Side-chain requirements of a minibinder against a Porphyromonas RHS repeat protein

The site on this RHS repeat protein from Porphyromonas posed a problem of mixed chemistry. It was built mostly from β-strands, which displayed aromatic and aliphatic side chains among numerous arginines. A binder had to cover the nonpolar patches without leaving the neighbouring charges and hydroxyl groups buried and unpaired.

The target sequence was: MTNTDLSYLYGVVSELSYERNAYGELVCFRAGEAETDARFTSEHQYDSLGFELERLLSGGVSQSFAYDNIGRLVDSKTRRSAEQRRSRHYRWGSSDRLLSIEDDRYGLTQYSYNSTGELVMA

The starting design, a helical minibinder of 91 residues, was: MLSVLEQLKIFREEVIKNAEENIKELKEKILYLFNNSPKYVKEEEVKEAKEELKKIREELIKIGNKKGLKKFNRDVLHIVEDIFAFEDYLD

In silico complex, binder last:
């Protein structure tokens, strides 16, 4: 918090609340006055290893996540309605570098790296 | 009061400066920004806001790959997923 400046978020400060589980993981965030239409909420669910499995966001948006056996995100789904769904697949290389995102809206984005490991955009 | 586009530009600067050491704070800050932002993006600014969101995703991925730590990259991609949701609201 002290290294992240929130001063640019003027005008949305009347009520904020953060709820955390026993492991310190955020399980519910609320911003805005309670019981108003302007209130934003997010709810988060985690597995026993602390990997976030699901989010439920205001406006009926939900997201779900899947991971490989070493804990890297490989699949996500976002749903805004029965008719608006998005999916993304993440592929990983050695040294835990992201190789690609395949997004059903935006298509395939591939990442390449130079000999020192720095990202060279395609 | 700053426009949503200006807030996105500031968030991008925060990512560049702070994400490597403070990724969890940025995860919380994106939720706050998300609360205020997609429905208030002016129609004439939507294209530029999407470009700014893309730049933020690219910076985050760059930082995650630089660190090479699984937990850090997971936090990075969770923010990237919030950014994708933000973009979806702009459609």
């Amino acid at each position: 918090m002290t290294n992240t400046d929130l001063s640019y978020l003027y005008g949305v400060v009347s009520e904020l609340s953060y709820e955390r589980n026993a492991y310190g993981e955020l399980v519910c965030f609320r911003a805005g006055e309670a019981e108003t239409d302007a209130r934003f909420t997010s709810e988060h669910q985690y597995d026993s290893l602390g990997f976030e499995l699901e989010r439920l966001l205001s406006g009926g948006v939900s997201q779900s996540f899947a991971y490989d056996n070493i804990g890297r995100l490989v699949d996500s789904k976002t749903r805004r309605s029965a008719e608006q769904r998005r999916s993304r697949h993440y592929r990983w290389g050695s040294s835990d570098r992201l190789l690609s995102i395949e997004d059903d809206r935006y298509g395939l984005t591939q990442y390449s790296y130079n000999s020192t490991g720095e990202l060279v955009m395609a | 009061m700053l426009s949503v586009l200006e807030q996105l530009k500031i968030f991008r600067e925060e990512v560049i400066k702070n994400a490597e050491e403070n990724i969890k704070e940025l995860k919380e800050k994106i939720l706050y920004l998300f609360n205020n932002s997609p429905k208030y993006v002016k129609e004439e600014e939507v294209k530029e806001a999407k470009e700014e969101l893309k730049k933020i995703r690219e910076e985050l991925i760059k930082i995650g790959n630089k660190k090479g730590l699984k937990k850090f990259n997971r936090d990075v991609l969770h923010i990237v997923e919030d950014i994708f949701a933000f973009e979806d609201y702009l459609d």

All structures and effects came from a structure prediction model and its scoring of the interface, and none was confirmed by experiment.

In the starting complex, binder helix 2 lay against target F29 and F40, helix 3 reached target L98, Y111 and Y113, and helix 4 ran from target W92 and D96 towards target R86 and R105. A script chose the mutations, and each mutant was compared with the parent sequence, meaning the best design found up to that point.

The first mutant, L31I in helix 2, written here as L31->I, was predicted to be harmless but brought no gain. The leucine had rested against target F29, and isoleucine kept that contact while also reaching target H44. Nearby, binder Y32 and F34 gained contacts, whereas binder N35 lost its packing against target F40. The isomer appeared to rearrange the patch without improving it, and the parent sequence was retained.

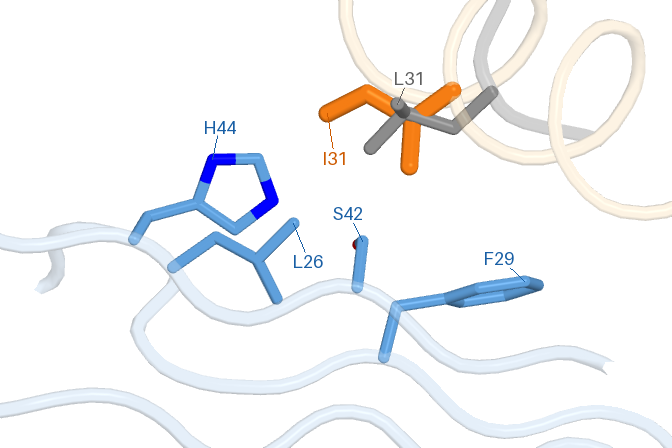
The L31->I mutation near target L26, F29, S42 and H44, with the old side chain in gray, the new one in orange and target residues in blue. Each close-up shows one of several predicted models, with close polar atoms joined by dashes; the discussion ignores those that don't recur across predictions.

The paired mutations N36->V and S37->N, in the loop after helix 2, were expected to enhance affinity. Binder N36 had only grazed target V12, and S37 had had no consistent partner. Afterwards V36 brushed target R39 and N37 packed against it, while the backbone of binder N35 formed a hydrogen bond to the same arginine. The pose also shifted, and binder E87 gained a salt bridge to target R105. Closer engagement of R39 may have contributed, although neither mutation could be credited alone. This mutant became the parent sequence.

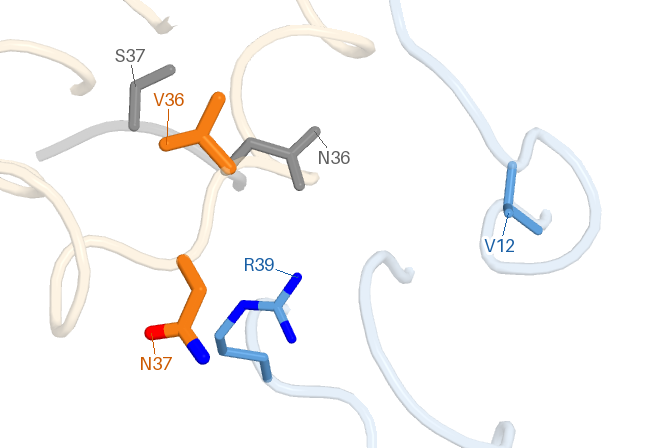
The N36->V and S37->N mutations with target V12 and R39.

Combining L31->I with Y32->K in helix 2 left the score essentially unchanged. Position 31 still met target F29. The tyrosine had touched target L6, Y10 and L16, of which lysine kept only L16, presumably through its methylene groups. Binder N35 gained contacts with target A31 and R39, but the salt bridge from binder E87 to target R105 disappeared. The aromatic ring seemed dispensable in this combination, which was not carried forward.

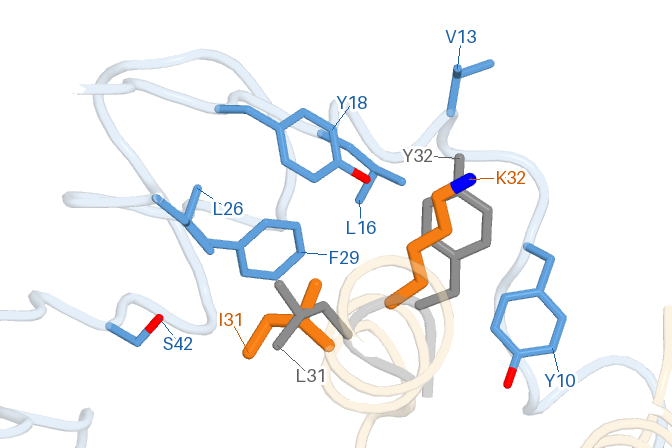
The Y32->K and L31->I mutations with target Y10, L16, Y18 and F29.

Made alone in the same parent sequence, L31->I was inferior by the score. Isoleucine left target F29 for F40 and H44, and the pose shifted. Binder F34 lost target F40, and binder N35 and N37 lost their recently acquired contacts with target R39. Branching at the β-carbon may have been awkward for this particular arrangement of helix and loop, since the mutation had been tolerated in other backgrounds. It was discarded.

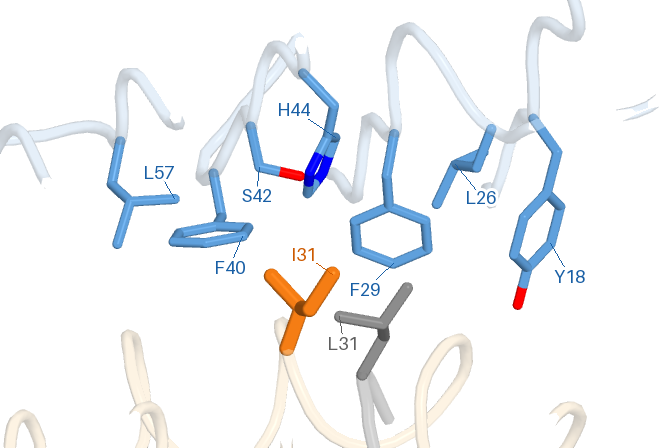
The L31->I mutation with target F29, F40, H44 and L57.

Y32->K together with G64->M, in helix 3, was predicted to be helpful. Lysine again kept only target L16 of the tyrosine's partners. Glycine had made no lasting contact, whereas methionine reached target W92 and L98, and binder K70 gained a salt bridge to target D96. Covering this nonpolar patch with a flexible hydrophobic side chain was a plausible source of the gain. However, methionine was never tested alone, and lysine had appeared to offset the cost of I31 in the preceding mutants, so either could have contributed. Both mutations entered the parent sequence.

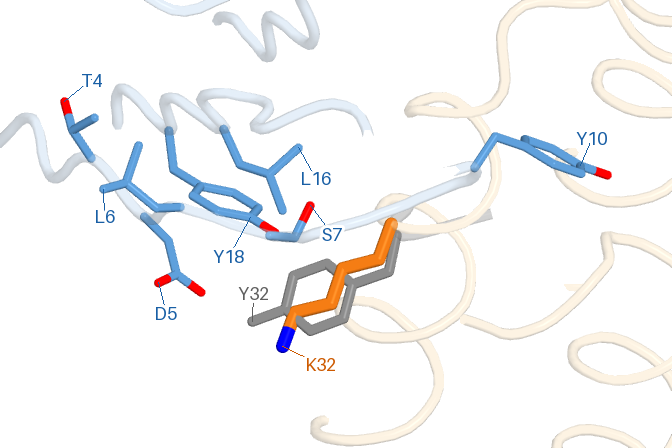
The Y32->K mutation with target L6, Y10, L16 and Y18.

In this new background, L31->I made no appreciable difference to predicted affinity. Isoleucine lay against target F29 just as leucine had, and no other contact changed. The result supported the view that its earlier cost depended on the surrounding sequence and the accompanying shift in pose. Leucine was kept.

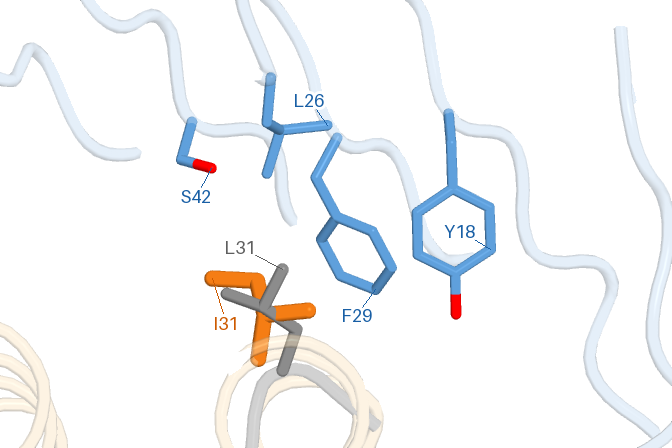
The L31->I mutation with target Y18, L26, F29 and S42.

The mutant D82->S, in helix 4, was superior by the score. Aspartate had formed a salt bridge with target R55, and serine replaced it with a hydrogen bond. The backbone of neighbouring binder E81 gained a hydrogen bond to target Q63, while several more distant contacts were exchanged. A small neutral side chain is cheaper to desolvate than a carboxylate, and it may have let the helix settle more favorably while still giving the arginine a partner. The mutation was adopted into the parent sequence.

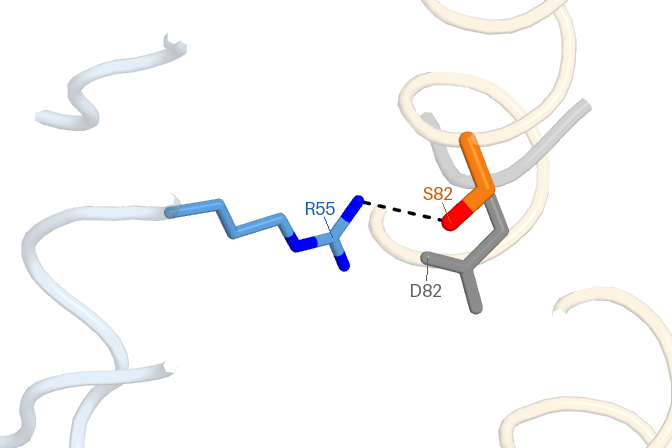
The D82->S mutation with target R55.

I61->W in helix 3 and Y89->S in helix 4 were together expected to reduce affinity sharply. Isoleucine had touched target Y111, and tryptophan added a hydrogen bond to that residue as well as packing against target L98 and I101. Serine, by contrast, gave up the tyrosine's contacts with target F40 and S58 and only skimmed target R80. Binder A85 and D88 also lost contacts with target Q63 and Q84, respectively. Loosening of this end of helix 4 was a reasonable explanation, but strain from the bulky tryptophan could not be excluded. Neither mutation was kept.

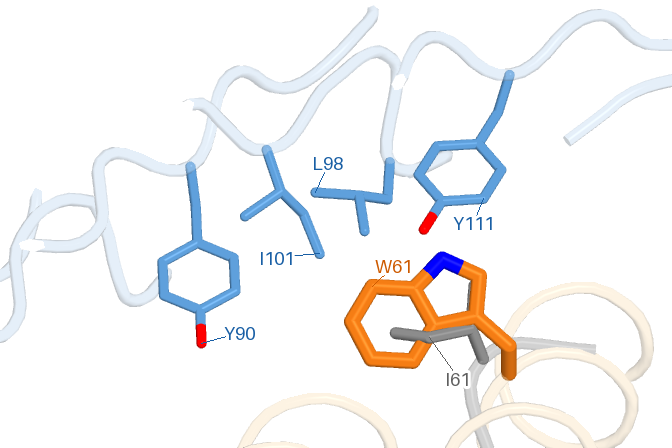
The I61->W mutation with target Y90, L98, I101 and Y111.

The helix 4 mutation F84->V was predicted to be harmless. Phenylalanine had lain against target R88 and Y106, whereas valine met target R86 and R88. Binder E87 lost its packing against Y106 but gained a salt bridge to R86, and binder R57 came into contact with Y106. Such compensation may explain why the ring could be spared. With no gain, the parent sequence stood.

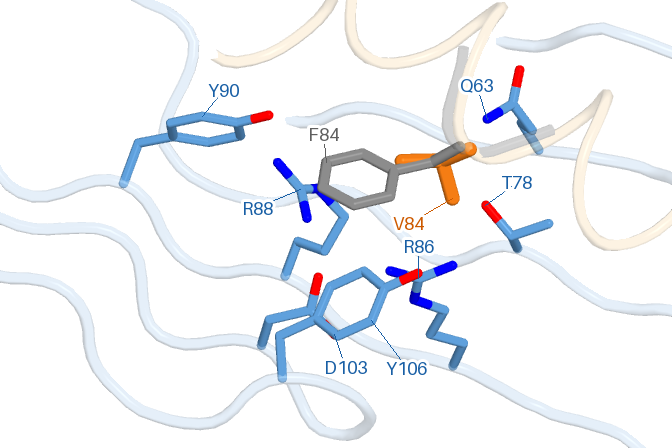
The F84->V mutation with target R86, R88, Y90 and Y106.

At the binder's C-terminus, D91->M scored about level with the parent sequence and was not retained. The salt bridge to target R105 gave way to packing against the same arginine. An ion pair at a chain end is often mobile and well solvated, which may be why its loss mattered so little.

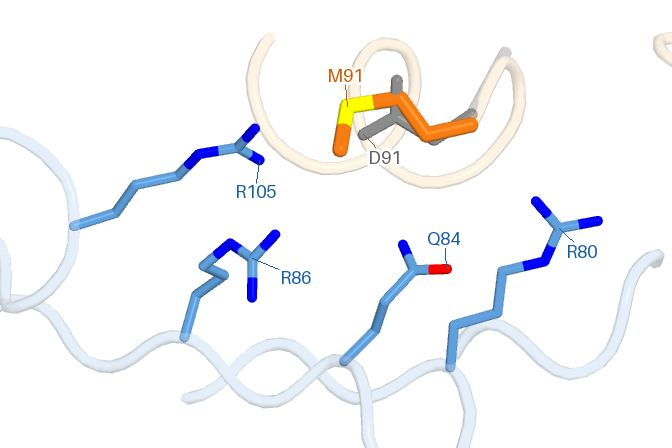
The D91->M mutation with target R80, Q84, R86 and R105.

The mutant carrying N65->I in helix 3 and D91->N was expected to leave affinity much as it was. Binder N65 had made hydrogen bonds to target R97 and Y113, and isoleucine substituted nonpolar contacts with target Y111, Y113 and L119. N91 lost the salt bridge to target R105 and made only glancing contact with target R80 and Q84. The ion pair between binder K70 and target D96 was also lost. Added packing may have balanced the missing polar interactions, and the parent sequence was unchanged.

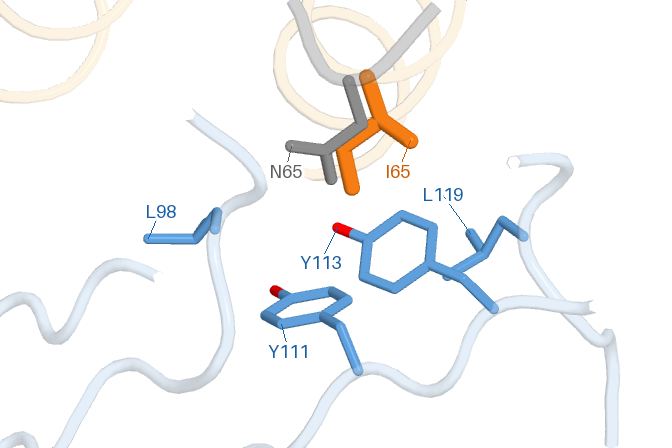
The N65->I mutation with target L98, Y111, Y113 and L119.

F34->A in helix 2, combined with E81->H in helix 4, was predicted to be very harmful. In the parent sequence, F34 packed against target F40. E81 made hydrogen bonds to target Q63, S76 and Y90, lay against target F65 and formed a salt bridge with target R88. The mutant could not be placed reliably on the target, so its contacts could not be interpreted. Histidine would be unlikely to reproduce the carboxylate's network, and alanine removed most of a hydrophobic side chain, but the two effects were inseparable. The pair was rejected.

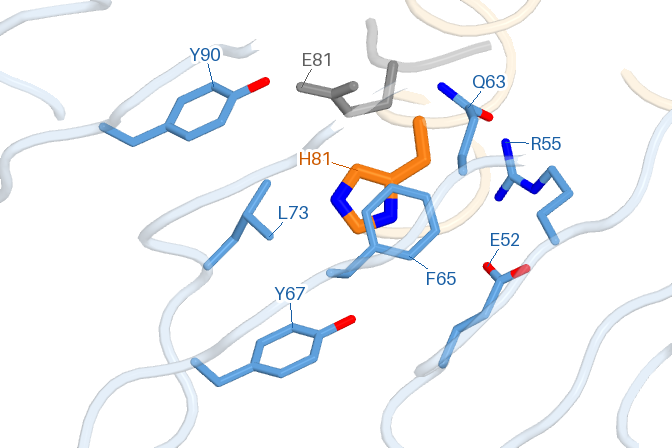
The E81->H mutation with target R55, Q63, F65 and Y90.

The loop mutations S3->I and N37->E had a neutral effect on the score. Serine had lacked a regular partner, and isoleucine packed against target Y10, although binder L2 lost its own contact with that ring. Glutamate turned a by now marginal contact with target R39 into packing and a salt bridge. One nonpolar contact had thus replaced another, and the new ion pair may have been too exposed to add much. Neither mutation was carried forward.

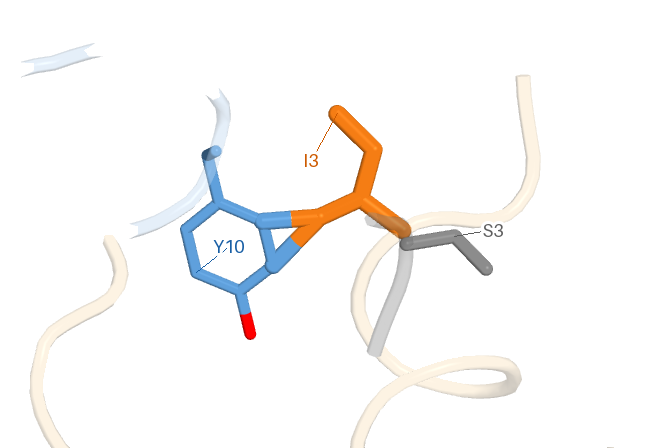
The S3->I mutation with target Y10.

A mutant with F34->D and E81->S was far inferior by the score. Aspartate found no stable contact in place of target F40. Serine preserved the backbone hydrogen bond to target Q63 and the contact with target F65, but lost the side-chain hydrogen bonds and the salt bridge to target R88. The pose shifted, and binder L2, E28 and K32 all lost packing contacts. Serine was probably too short to span the polar cluster, and a carboxylate was probably ill suited to the aromatic patch, though the share of each was unknown. The parent sequence was kept.

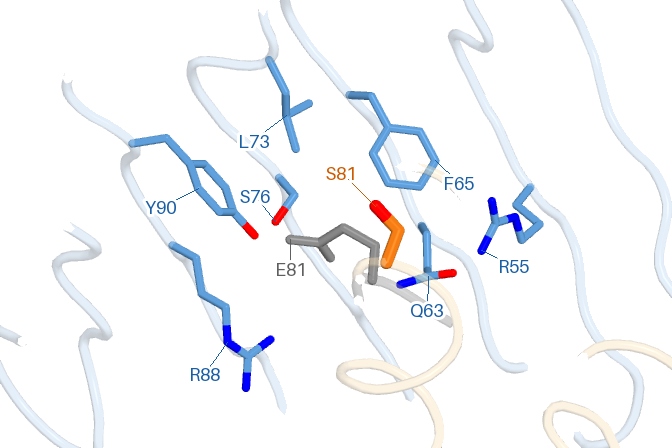
The E81->S mutation with target Q63, F65, S76, R88 and Y90.

Little change in affinity was expected from F84->H. Histidine packed against target R88 and Y106, as phenylalanine had done. Taken with the valine mutant, this suggested that the position accepted side chains of varied size and polarity. Phenylalanine remained in the parent sequence.

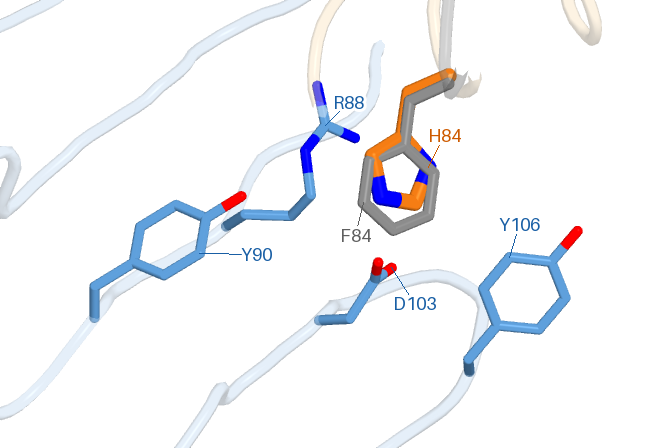
The F84->H mutation with target R88, Y90, D103 and Y106.

Shortening an acidic side chain in helix 2 by E28->D was predicted to be harmless. The salt bridge to target R20 survived, while the packing partner changed from target L26 to Y18. Either acid apparently reached the flexible arginine, and the mutation offered no advantage and was not adopted.

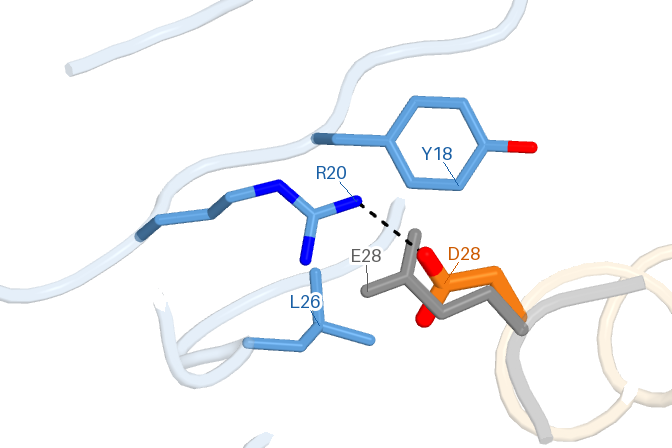
The E28->D mutation with target Y18, R20 and L26.

The helix 4 mutations E81->R and Y89->L were expected to reduce affinity greatly, and no dependable binding geometry emerged. In the earlier pose, arginine would have brought a long cationic side chain to the place where glutamate had paired with target R88. Leucine would have removed the aromatic ring that lay against target F40 and S58. Both positions had been altered in other severely impaired mutants, so either could have been responsible. The mutant was discarded.

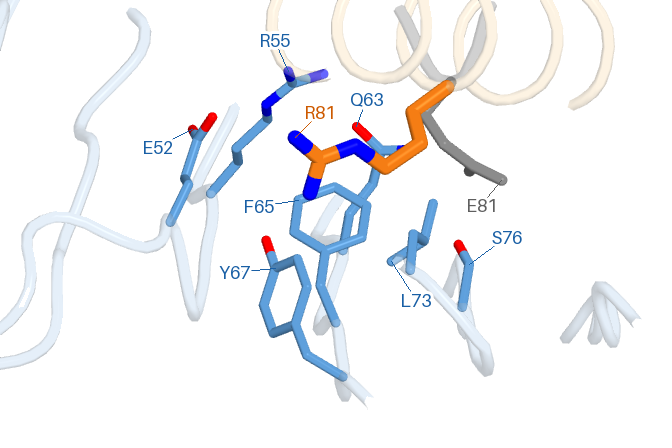
The E81->R mutation laid onto the pose of the parent sequence, with target R55, Q63, F65 and S76.

N65->I paired with K70->P, in helix 4, was neither superior nor inferior by the score. Isoleucine again packed against target Y111, Y113 and L119. Proline gave up the lysine's contact with target I70 and its salt bridge to target D96, and binder N73 lost a hydrogen bond to the backbone of D96. Proline is usually best tolerated near the beginning of a helix, which may have limited the cost here. The parent sequence was again retained.

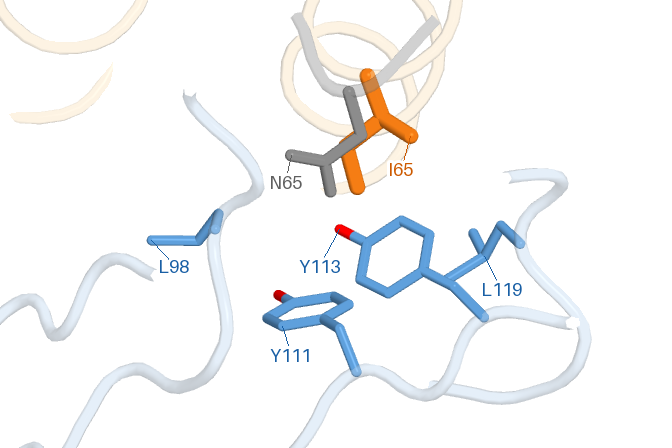
The N65->I mutation with target L98, Y111, Y113 and L119.

L31->F with N35->G, in helix 2 and the following loop, was predicted to be harmful. Phenylalanine kept target F29 and extended to target F40, S42 and H44. Asparagine had made hydrogen bonds to target S14 and R39 and packed against target A31, whereas glycine offered only a backbone hydrogen bond to R39. Binder A85 and D88 also lost contacts with target Q63 and Q84. Crowding by the ring, loss of the amide or a more flexible loop could each have outweighed the added packing, and the pair was not kept.

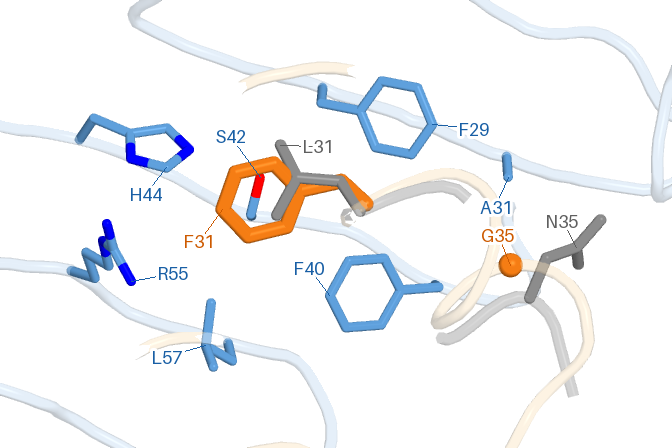
The L31->F and N35->G mutations with target F29, A31, F40, S42 and H44.

The best design overall carried N36->V, S37->N, Y32->K, G64->M and D82->S. It was far superior to the starting design by the score, and its interface was predicted with confidence.

Its sequence was: MLSVLEQLKIFREEVIKNAEENIKELKEKILKLFNVNPKYVKEEEVKEAKEELKKIREELIKIMNKKGLKKFNRDVLHIVESIFAFEDYLD

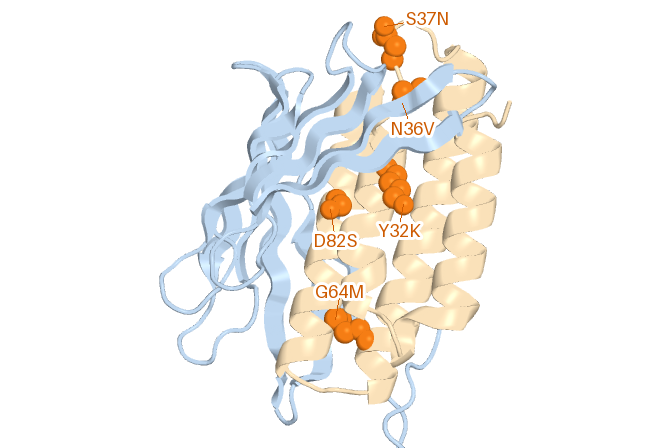
The whole final complex, with the target in pale blue, the binder in pale orange and the side chains that differ from the start as orange spheres.

Taken together, the predictions favored a binder whose helix 4 matched both the polar and the nonpolar parts of the sheet. Binder E81 supplied a carboxylate to target Q63, S76, Y90 and R88, while binder F34 and Y89 placed aromatic rings against target F40. Every severe loss involved at least one of these three binder positions, although always in a double mutant. Binder N73, R74, L77, H78 and D88 also lined the interface but were never varied. Opposite target R55, a small neutral hydrogen-bonding residue at position 82 was preferred to an acid, the only improvement obtained from a single mutation. The other favored changes came in pairs: M64 against target W92 and L98 along with K32, and V36 with N37 beside target R39.

The predictions were permissive towards the substitutions tried at binder positions 3, 65, 70, 84 and 91, and accepted either acid at position 28 opposite target R20. They favored keeping leucine at position 31 against target F29, with a hydrogen-bonding asparagine at position 35. They argued against designs that removed or reversed the charge of E81 or stripped the rings from F34 and Y89, and gave no support to the expectation that a larger side chain or an additional salt bridge would by itself improve the interface.